Designing an antibody Fv against an HxlR family regulator

The target is an HxlR family transcriptional regulator from Actinomycetes. Its binding site is mostly helical, with hydrophobic residues flanked by acids and arginines.

Target: MSNFDVFLSDCPARTTLGLIGNTWVAVVLVALGEQPRRYTALQARIGGISKKMLTQTLRDLERHGLVARPADHRYHLTELGRSLLDPIGALVRWAEEHTDELLDAQSVAR

Starting Fv: VH: EVQLVQSGGGLVKPGGSLRLSCAASGIYFSKSAMSWVRQAPGKGLEWVSVIDSDGNTEYADSVKGRFTISRDNSKNTLYLQMNSLRAEDTAVYYCARLKPPILPQRIFGYWGQGTLVTVSS VL: DIQMTQSPSSLSASVGDRVTITCRASQSVDGALNWYQQKPGKAPKLLIYAVYLLQSGVPSRFSGSGSETEFTLTISSLHPDDFATYYCQQGNPSSPITFGQGTKVEIK

Predicted complex (target, then binder):
């Protein structure tokens, strides 16, 4: 908390931008865009994601109404979640072209 | 600009050998998975071989033991050594760069112009 | 190994038509389904990957859908530039890479 600490209400646009800043959000959205998946199938499809991180990411996506889990236990994109795939696809294309540079930057920043 | 410039094709007799080359520019070659895909005249696409950034290789059953994929990261060049060539190896050979995947899968993102290999008496 | 079968093998259509090409896998490809366009004498060009993601520079009239073993490439309104052969391809890392046999889209 800072000297200008104010109780802020939710800002929907700021919340959406915060989601995009989470790398695993894009990965989960793309995997669910391919097909609905049970939790274990989703973890296997993504690879390299911890259960803690996947659970956290799915909770965040469900909280924002982007992902749902109906009675068949498969996570799927809601209509709102599907609408996010276009801007996410642009980010995914960029990331796929620059993955090594991104990882190098993370290592240097330590 | 990504460019995959191929060379080394031509006419060869059955039982002969040929080496194809693919010079890459505009990509992070040492971190790229690379592949060869061929297309016989009038036919569809057939995967031949892949090499990942660590040098691990995989081959289609039709070429195992006869073809060797290799790479030279200092020259940004992919190679296909083809030995014991047969008439059914006649095809246009494409080199391709796999997209670096955000999800595990193999996607042919960029393709070379193709090089014709003709195996004929 | 995963066999990929496209239908139809060829079709004739007019500019402006909606065109649908299907691709069936012999077993689940786990979302690793890609589509390519090839014109005579040219290298293939990636159109769609991960079932539905458009590659950079691909017009929005192209779309992909499907799941598990059945997939569809749709061209919502055919353009003169779209007369070509289309291939599906599965890229599941657990299997050898395989392509469908191709679908030729011809002018009516």
């Amino acid at each position: 908390m800072s000297n200008f600490d104010v109780f802020l209400s939710d800002c929907p646009a700021r919340t959406t931008l915060g989601l995009i800043g989470n790398t695993w959000v894009a990965v989960v959205l793309v995997a669910l865009g391919e097909q609905p998946r049970r939790y274990t199938a989703l973890q296997a499809r993504i690879g390299g994601i911890s259960k803690k991180m996947l659970t956290q990411t799915l909770r965040d996506l469900e909280r924002h109404g982007l992902v749902a889990r109906p009675a068949d236990h498969r996570y799927h994109l809601t209509e709102l979640g599907r609408s996010l795939l276009d801007p996410i696809g642009a980010l995914v294309r960029w990331a796929e072209e620059h993955t090594d540079e991104l990882l190098d930057a993370q290592s240097v920043a330590r | 600009e990504v460019q995959l410039v191929q060379s080394g094709g031509g006419l060869v007799k059955p039982g002969g050998s040929l080496r194809l080359s693919c010079a890459a520019s505009g990509i992070y070659f040492s971190k790229s998975a690379m592949s060869w895909v061929r297309q016989a005249p009038g036919k569809g696409l057939e995967w031949v071989s892949v090499i990942d950034s660590d040098g691990n290789t995989e081959y289609a059953d039709s070429v195992k033991g006869r073809f060797t994929i290799s790479r030279d990261n200092s020259k940004n060049t992919l190679y296909l050594q083809m030995n014991s060539l047969r008439a059914e190896d006649t095809a246009v050979y494409y080199c391709a760069r796999l997209k670096p995947p955000i999800l595990p899968q193999r996607i042919f993102g960029y393709w070379g112009q193709g090089t014709l290999v003709t195996v004929s008496s | 190994d995963i066999q990929m079968t496209q239908s139809p093998s060829s079709l004739s259509a007019s500019v402006g038509d909606r065109v649908t090409i299907t691709c069936r896998a012999s077993q689940s490809v786990d979302g690793a389904l890609n589509w390519y366009q090839q014109k005579p004498g040219k290298a293939p060009k990636l159109l769609i990957y991960a079932v539905y993601l458009l590659q950079s520079g691909v017009p929005s009239r192209f779309s992909g859908s499907g799941s598990e073993t059945e997939f569809t490439l749709t061209i919502s309104s055919l353009h003169p530039d779209d007369f070509a052969t289309y291939y599906c391809q599965q890229g599941n890392p657990s299997s050898p890479i395989t392509f469908g046999q191709g679908t030729k889209v011809e002018i009516k």

Binder residues carry HC (heavy chain) or LC (light chain), and all others are the target's. Numbering is sequential along each chain. Each trial makes replacements in the template, the best design so far. All structures and binding outcomes are computed predictions, not measurements.

1. What does HC Y28N/L103F do? HC Y28 rests against D100, while HC L103, in CDR-H3, nestles among V30, A31, R45 and I46. Result: predicted binding is greatly reduced, with no reliable pose. The phenyl ring may crowd the pocket, though losing the tyrosine could also matter.

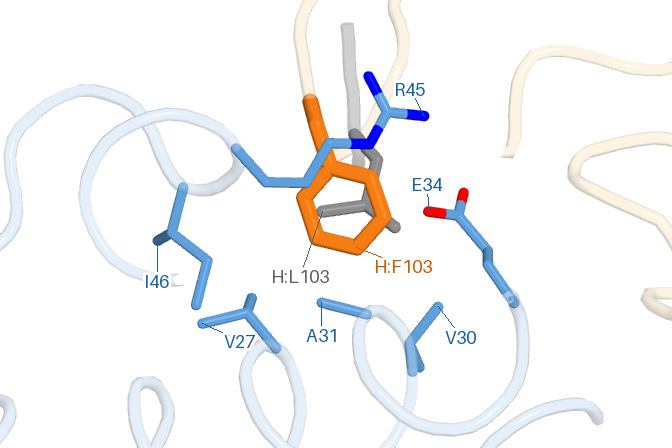
HC L103F near target V30, A31, R45 and I46, with the old side chain gray, the new one orange and the target blue. Each close-up shows one of several predicted models, with close polar atoms joined by dashes; the description keeps to bonds found in a majority of the models.

2. How does HC L103M/P104L fare? The leucine fills that same pocket, and the backbone of HC P104 hydrogen-bonds to R45. Result: the variant scores far below the template and has no dependable placement. Trading a rigid proline and a branched leucine for more flexible residues may loosen the loop.

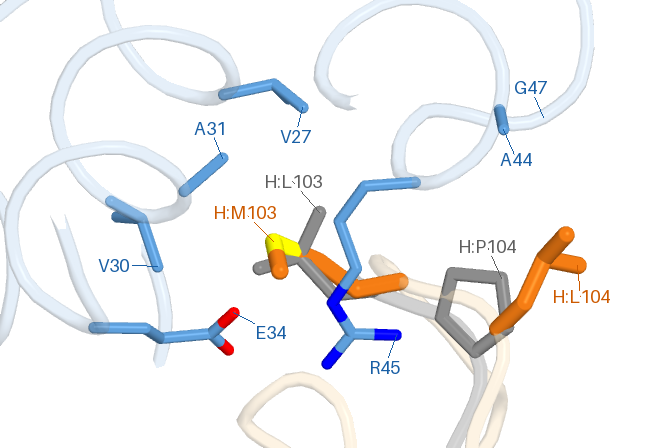
HC L103M/P104L near target V30, A31 and R45.

3. What about HC L103I with LC D30L? Besides the pocket leucine, this changes a CDR-L1 aspartate that forms a salt bridge with R37 and backbone hydrogen bonds to R37 and R45. Result: the pair is predicted to be strongly deleterious, leaving the pose uncertain. Leucine cannot pair with arginine's charge, and isoleucine branches closer to the backbone, so either could be responsible.

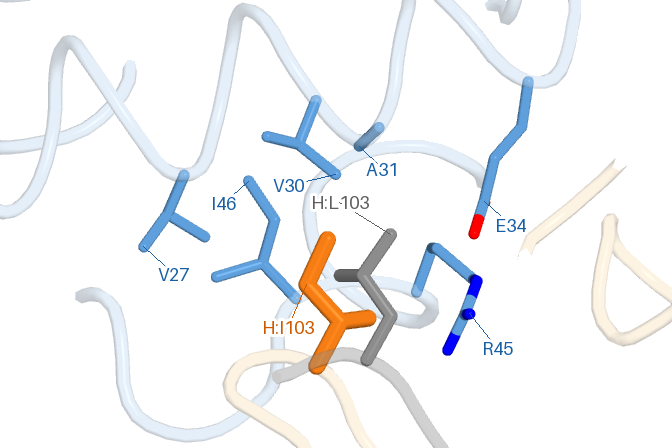
HC L103I near target V30, A31, R45 and I46.

4. What happens with HC P100V/P104K? HC P100 only grazes E96 and T99, while HC P104 bonds to R45. Result: predicted binding falls sharply, and no convincing complex emerges. Removing both prolines may relax CDR-H3, and lysine would bring positive charge near R45.

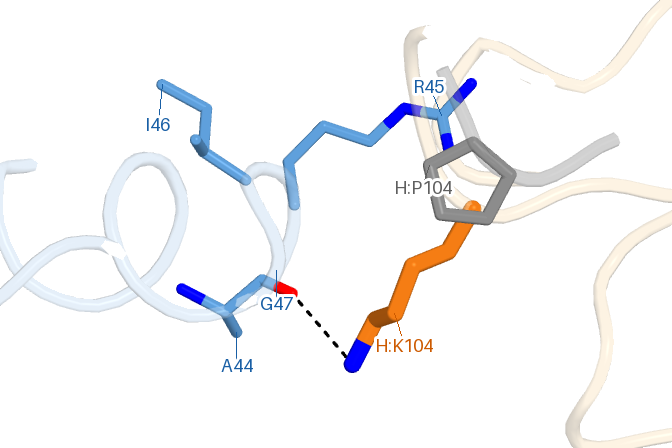
HC P104K near target R45 and I46.

5. How does LC A32Y/Y49H compare? LC A32 brushes R45, and the framework residue LC Y49 lies against E96 and hydrogen-bonds to it. Result: it scores below the template. With the pose unresolved, contacts offer no explanation, although tyrosine needs much more room than alanine.

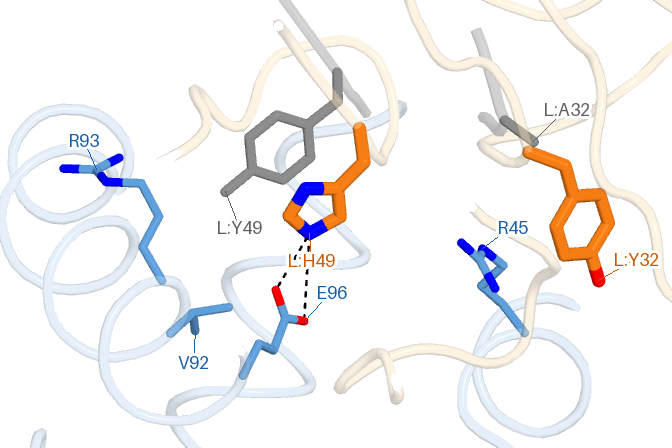
LC A32Y/Y49H near target R45, V92, R93 and E96.

6. What comes of HC Y28F/P100M? The CDR-H1 tyrosine leans on D100, and the proline hardly reaches E96 and T99. Result: predicted binding is improved, and this becomes the template. HC F28 packs against target D100, L103 and D104, with a backbone hydrogen bond to D100. HC M100 meets target T99 and L103, while HC I27 and HC K31 also join in. Broader nonpolar coverage of this helix probably helps.

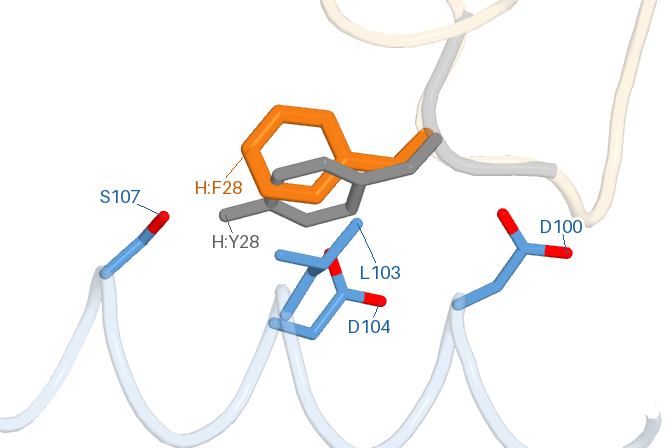
HC Y28F near target D100, L103 and D104, with the old binder laid onto the new pose.

7. What is the effect of HC M100P/Q105D? The methionine covers target T99 and L103, whereas HC Q105 skims E34 and R45. Result: predicted binding is reduced. The restored proline gives up that packing, and the aspartate pairs with R45 but sits close to the like-charged E34. HC I102 also loses a backbone bond to E96, and LC E68 its salt bridge with R74. These costs apparently outweigh the new ion pair.

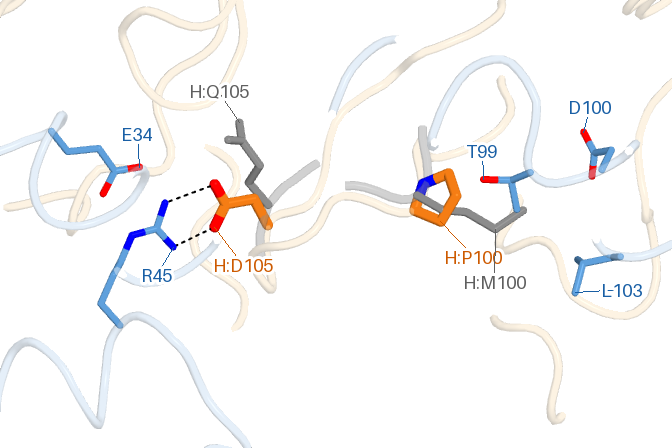
HC M100P/Q105D near target E34, R45, T99 and L103.

8. Does LC S28T/L54G change anything? LC S28 is at the fringe of Q35, and LC L54 bonds to R93 through its backbone. Result: the pair is predicted to be neutral, so the template stays. Threonine makes no lasting contact and glycine keeps the R93 bond, suggesting that the leucine side chain contributes little.

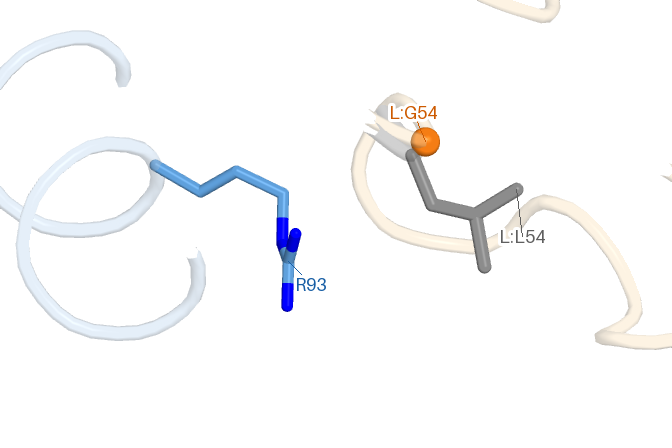
LC L54G near target R93.

9. How does HC F28V with LC G31Y perform? The phenylalanine spans target D100, L103 and D104, while the glycine lies lightly against E34, Q35, R37 and R45. Result: the variant scores well below the template and cannot be placed with confidence. Valine may cover too little surface, or tyrosine may not fit where glycine does.

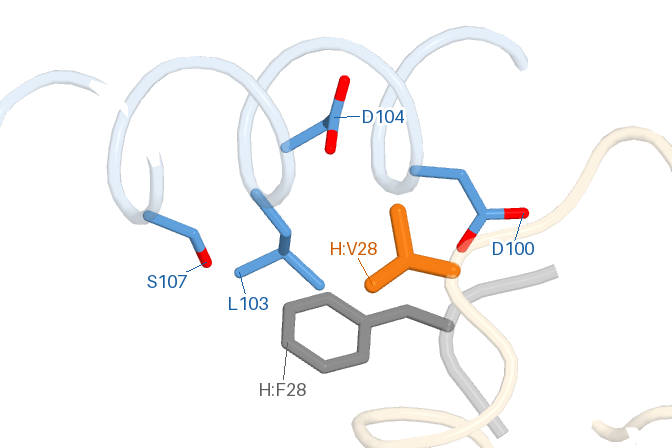
HC F28V near target D100, L103 and D104.

10. What does LC Y52W/L54D do to CDR-L2? LC Y52 contacts G33, E34 and L85 and hydrogen-bonds to the V30 backbone, and LC L54 has its backbone bond to R93. Result: the pair is predicted to be beneficial and is carried forward. Tryptophan keeps the hydrogen bond and extends its packing to V30 and G89, while aspartate adds a salt bridge with R93. The larger ring and the complementary charge may both contribute.

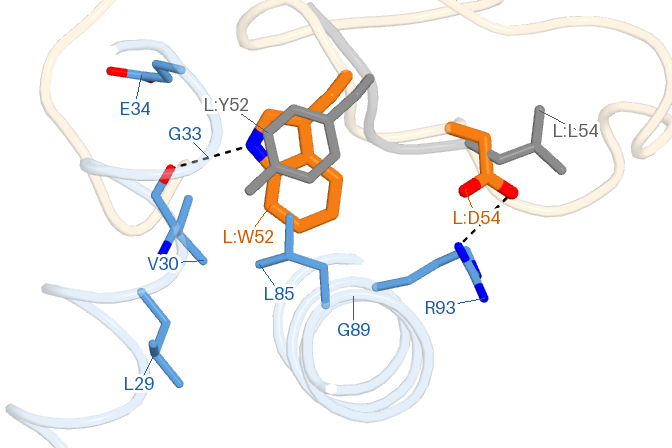
LC Y52W/L54D near target V30, G33, L85, G89 and R93.

11. What follows from HC P101S with LC Y49V? The proline scarcely meets E96, whereas the tyrosine packs and hydrogen-bonds there. Result: this scores above the template and replaces it. Serine remains marginal and valine has no stable contact, so the gain seems indirect. HC I102 now packs against E96, HC P104 against I46, and the LC S56 backbone bonds to E97, although HC M100 slips off target L103.

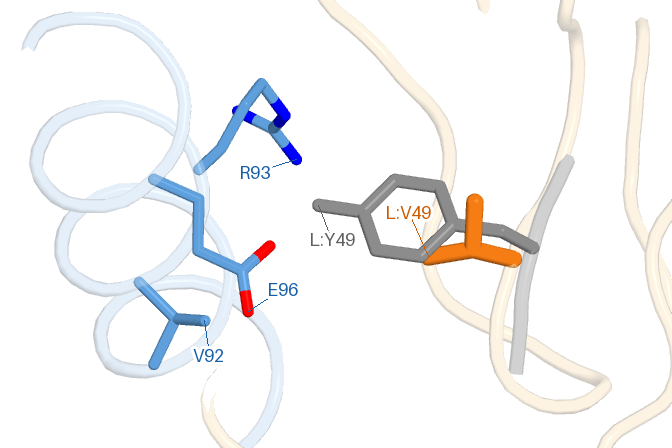
LC Y49V near target V92, R93 and E96.

12. How about HC K99Q with LC V51A? The lysine lies along E96 and forms a salt bridge with it, and the valine presses on E34. Result: the pair is predicted to impair binding severely. Glutamine hardly engages E96, alanine falls short of E34, and LC W52 loses its V30 hydrogen bond and G89 contact. A new bond from HC S101 to E96 seems too little to compensate.

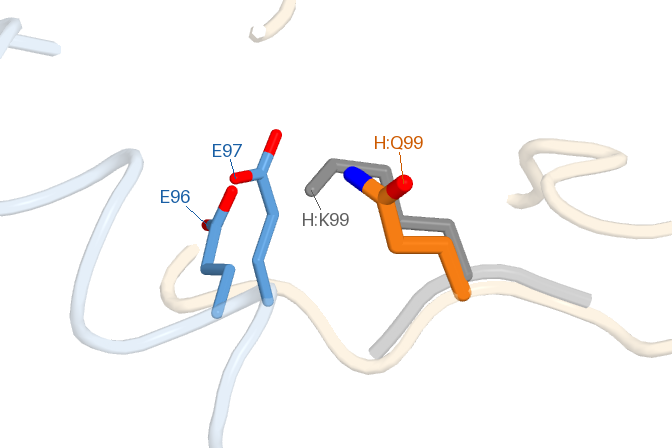
HC K99Q near target E96 and E97.

13. Where does HC F28W/R97K lead? The phenylalanine covers target D100, L103 and D104, and the arginine forms a salt bridge with D100. Result: predicted binding is essentially unchanged, and the template is kept. Tryptophan packs only against target L103, and lysine loses the bridge. The contacts do not explain why these losses cost so little.

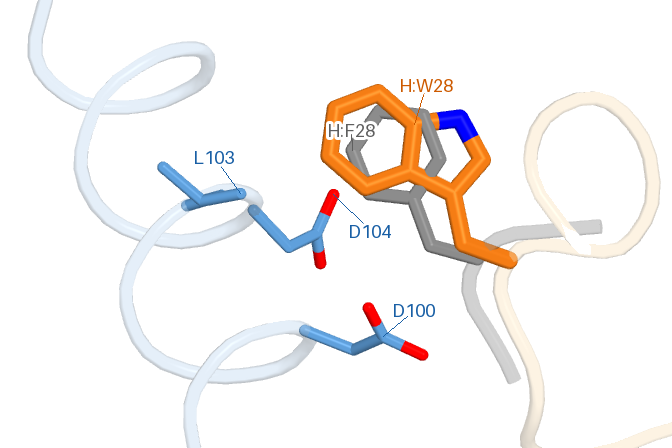
HC F28W near target D100, L103 and D104.

14. What does HC Q105D do alongside LC G31K? Both original residues sit loosely by E34 and R45, the glycine also by Q35 and R37. Result: predicted binding is much reduced. Aspartate pairs with R45, and lysine packs on E34 and bonds to its backbone. However, HC L103 loses A31 and I46, and HC I102 stops packing against E96. The new polar contacts may pull CDR-H3 out of its seat.

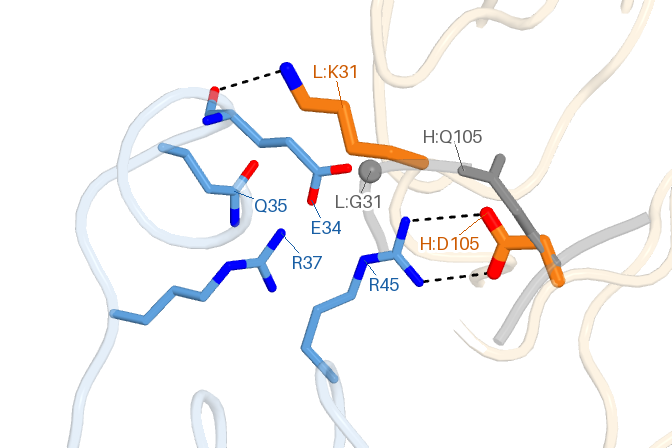
LC G31K and HC Q105D near target E34, Q35, R37 and R45.

15. How does HC F28H/K99H/S101H with LC A50Y fare? HC F28 lies over target D100, L103 and D104, HC K99 pairs with E96, HC S101 grazes E96, and LC A50 touches E34. Result: the set is predicted to improve binding and becomes the template. HC H28 keeps target D100 and L103, HC H99 swaps the salt bridge for a hydrogen bond, and HC H101 stays peripheral. LC Y50 spans V30, E34 and E96 and hydrogen-bonds to E96, while HC Q105 gains a bond to R45. The tyrosine's reach is a plausible cause, but no variant isolates it.

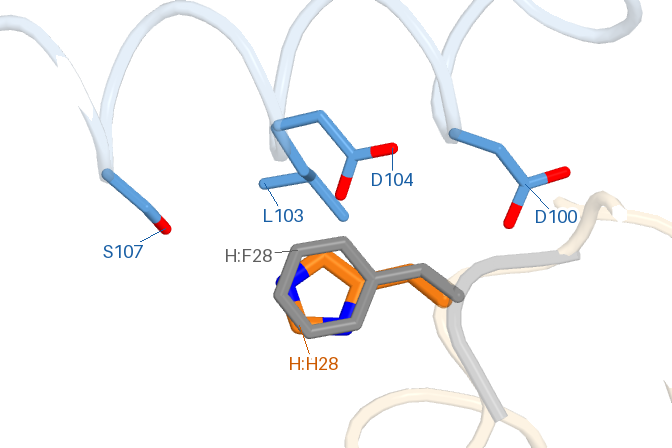
HC F28H near target D100, L103 and D104.

16. What happens with HC Q105Y and LC D30Q? The glutamine hydrogen-bonds to R45, and the aspartate holds R37 by charge and both arginines through its backbone. Result: the pair is predicted to be highly deleterious. Tyrosine merely packs against R45, and LC Q30 retains the backbone bonds without the salt bridge. CDR-H3 also loosens around E96. Weaker polar pairing with the arginines is a likely factor.

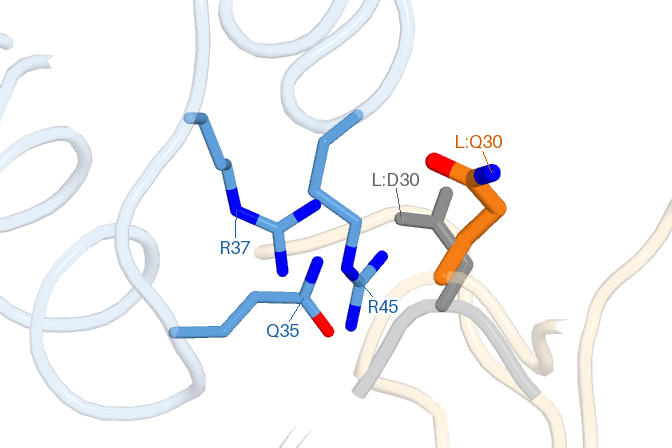
LC D30Q near target Q35, R37 and R45.

17. What is the effect of LC W52S/L53H/Q55Y/S56E? LC W52 covers V30, G33, L85 and G89, and LC L53 covers G89 and V92. LC Q55 skirts R93 and E97, and LC S56 hydrogen-bonds to E97. Result: predicted binding drops steeply, with no trustworthy pose. The replacements strip away hydrophobic bulk and would put an acid beside E97, and either could hurt.

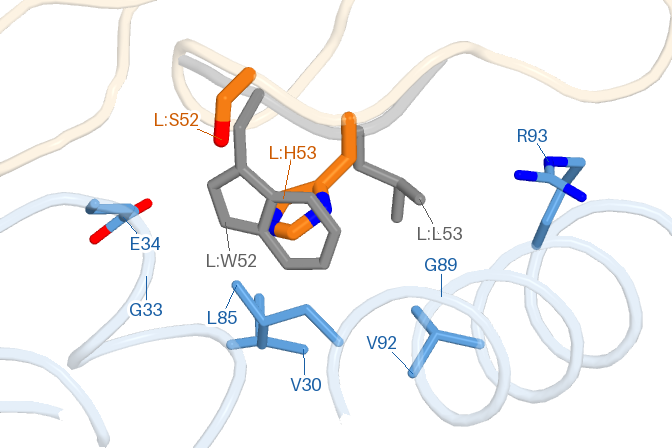
LC W52S/L53H near target V30, L85, G89 and V92, with the variant laid onto the earlier design's pose.

18. And HC I27V/I102L/P104S with LC L53P? HC I27 touches D100, and HC I102 sits among V27, V30, V92 and E96. HC P104 engages R45 and I46, while LC L53 lies on G89 and V92. Result: it scores far below the template, and the pose is undetermined. Removing one proline and adding another may reshape both CDR-H3 and CDR-L2.

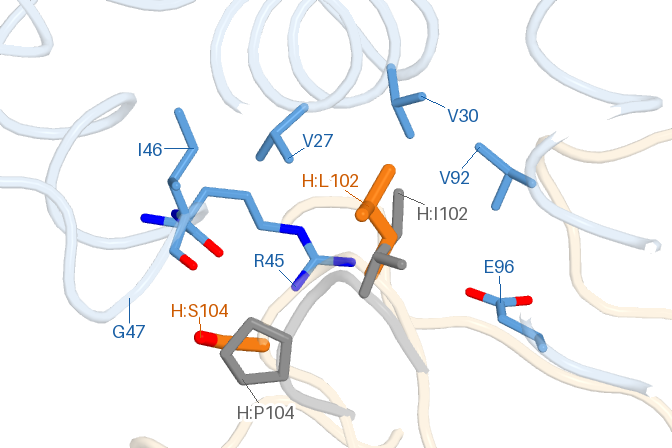
HC I102L/P104S near target V27, V30, R45, I46 and V92.

The best design comes from trial 15. It carries HC Y28H/K99H/P100M/P101H and LC Y49V/A50Y/Y52W/L54D, has a confidently modelled interface, and is predicted to bind far better than the starting Fv.

Final Fv: VH: EVQLVQSGGGLVKPGGSLRLSCAASGIHFSKSAMSWVRQAPGKGLEWVSVIDSDGNTEYADSVKGRFTISRDNSKNTLYLQMNSLRAEDTAVYYCARLHMHILPQRIFGYWGQGTLVTVSS VL: DIQMTQSPSSLSASVGDRVTITCRASQSVDGALNWYQQKPGKAPKLLIVYVWLDQSGVPSRFSGSGSETEFTLTISSLHPDDFATYYCQQGNPSSPITFGQGTKVEIK

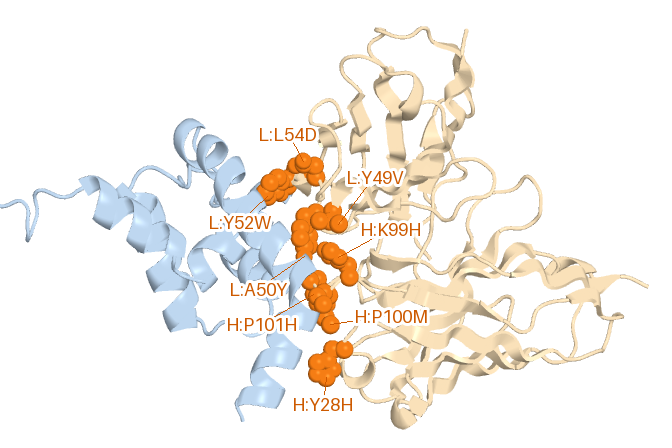
The final complex, with the target pale blue, the binder pale orange and side chains that differ from the start as orange spheres.

What does this target want? The predictions favor a hydrophobic core in which HC I102, HC L103 and HC P104 cover V27, V30, A31, I46 and V92, with LC W52 and LC L53 extending over L85 and G89. Around it, they favor acids at LC 30, LC 54 and LC 68, facing R37, R93 and R74, and hydrogen-bond donors for E96, such as HC H99 and LC Y50. A ring at HC 28 and methionine at HC 100 suit the helix bearing T99 and D100.

They disfavor replacing HC L103 or HC P104, enlarging LC G31, removing the charge at LC 30, and putting aspartate at HC 105, where E34 lies beside R45. Each of these was tried only with other replacements, so they are patterns rather than isolated effects.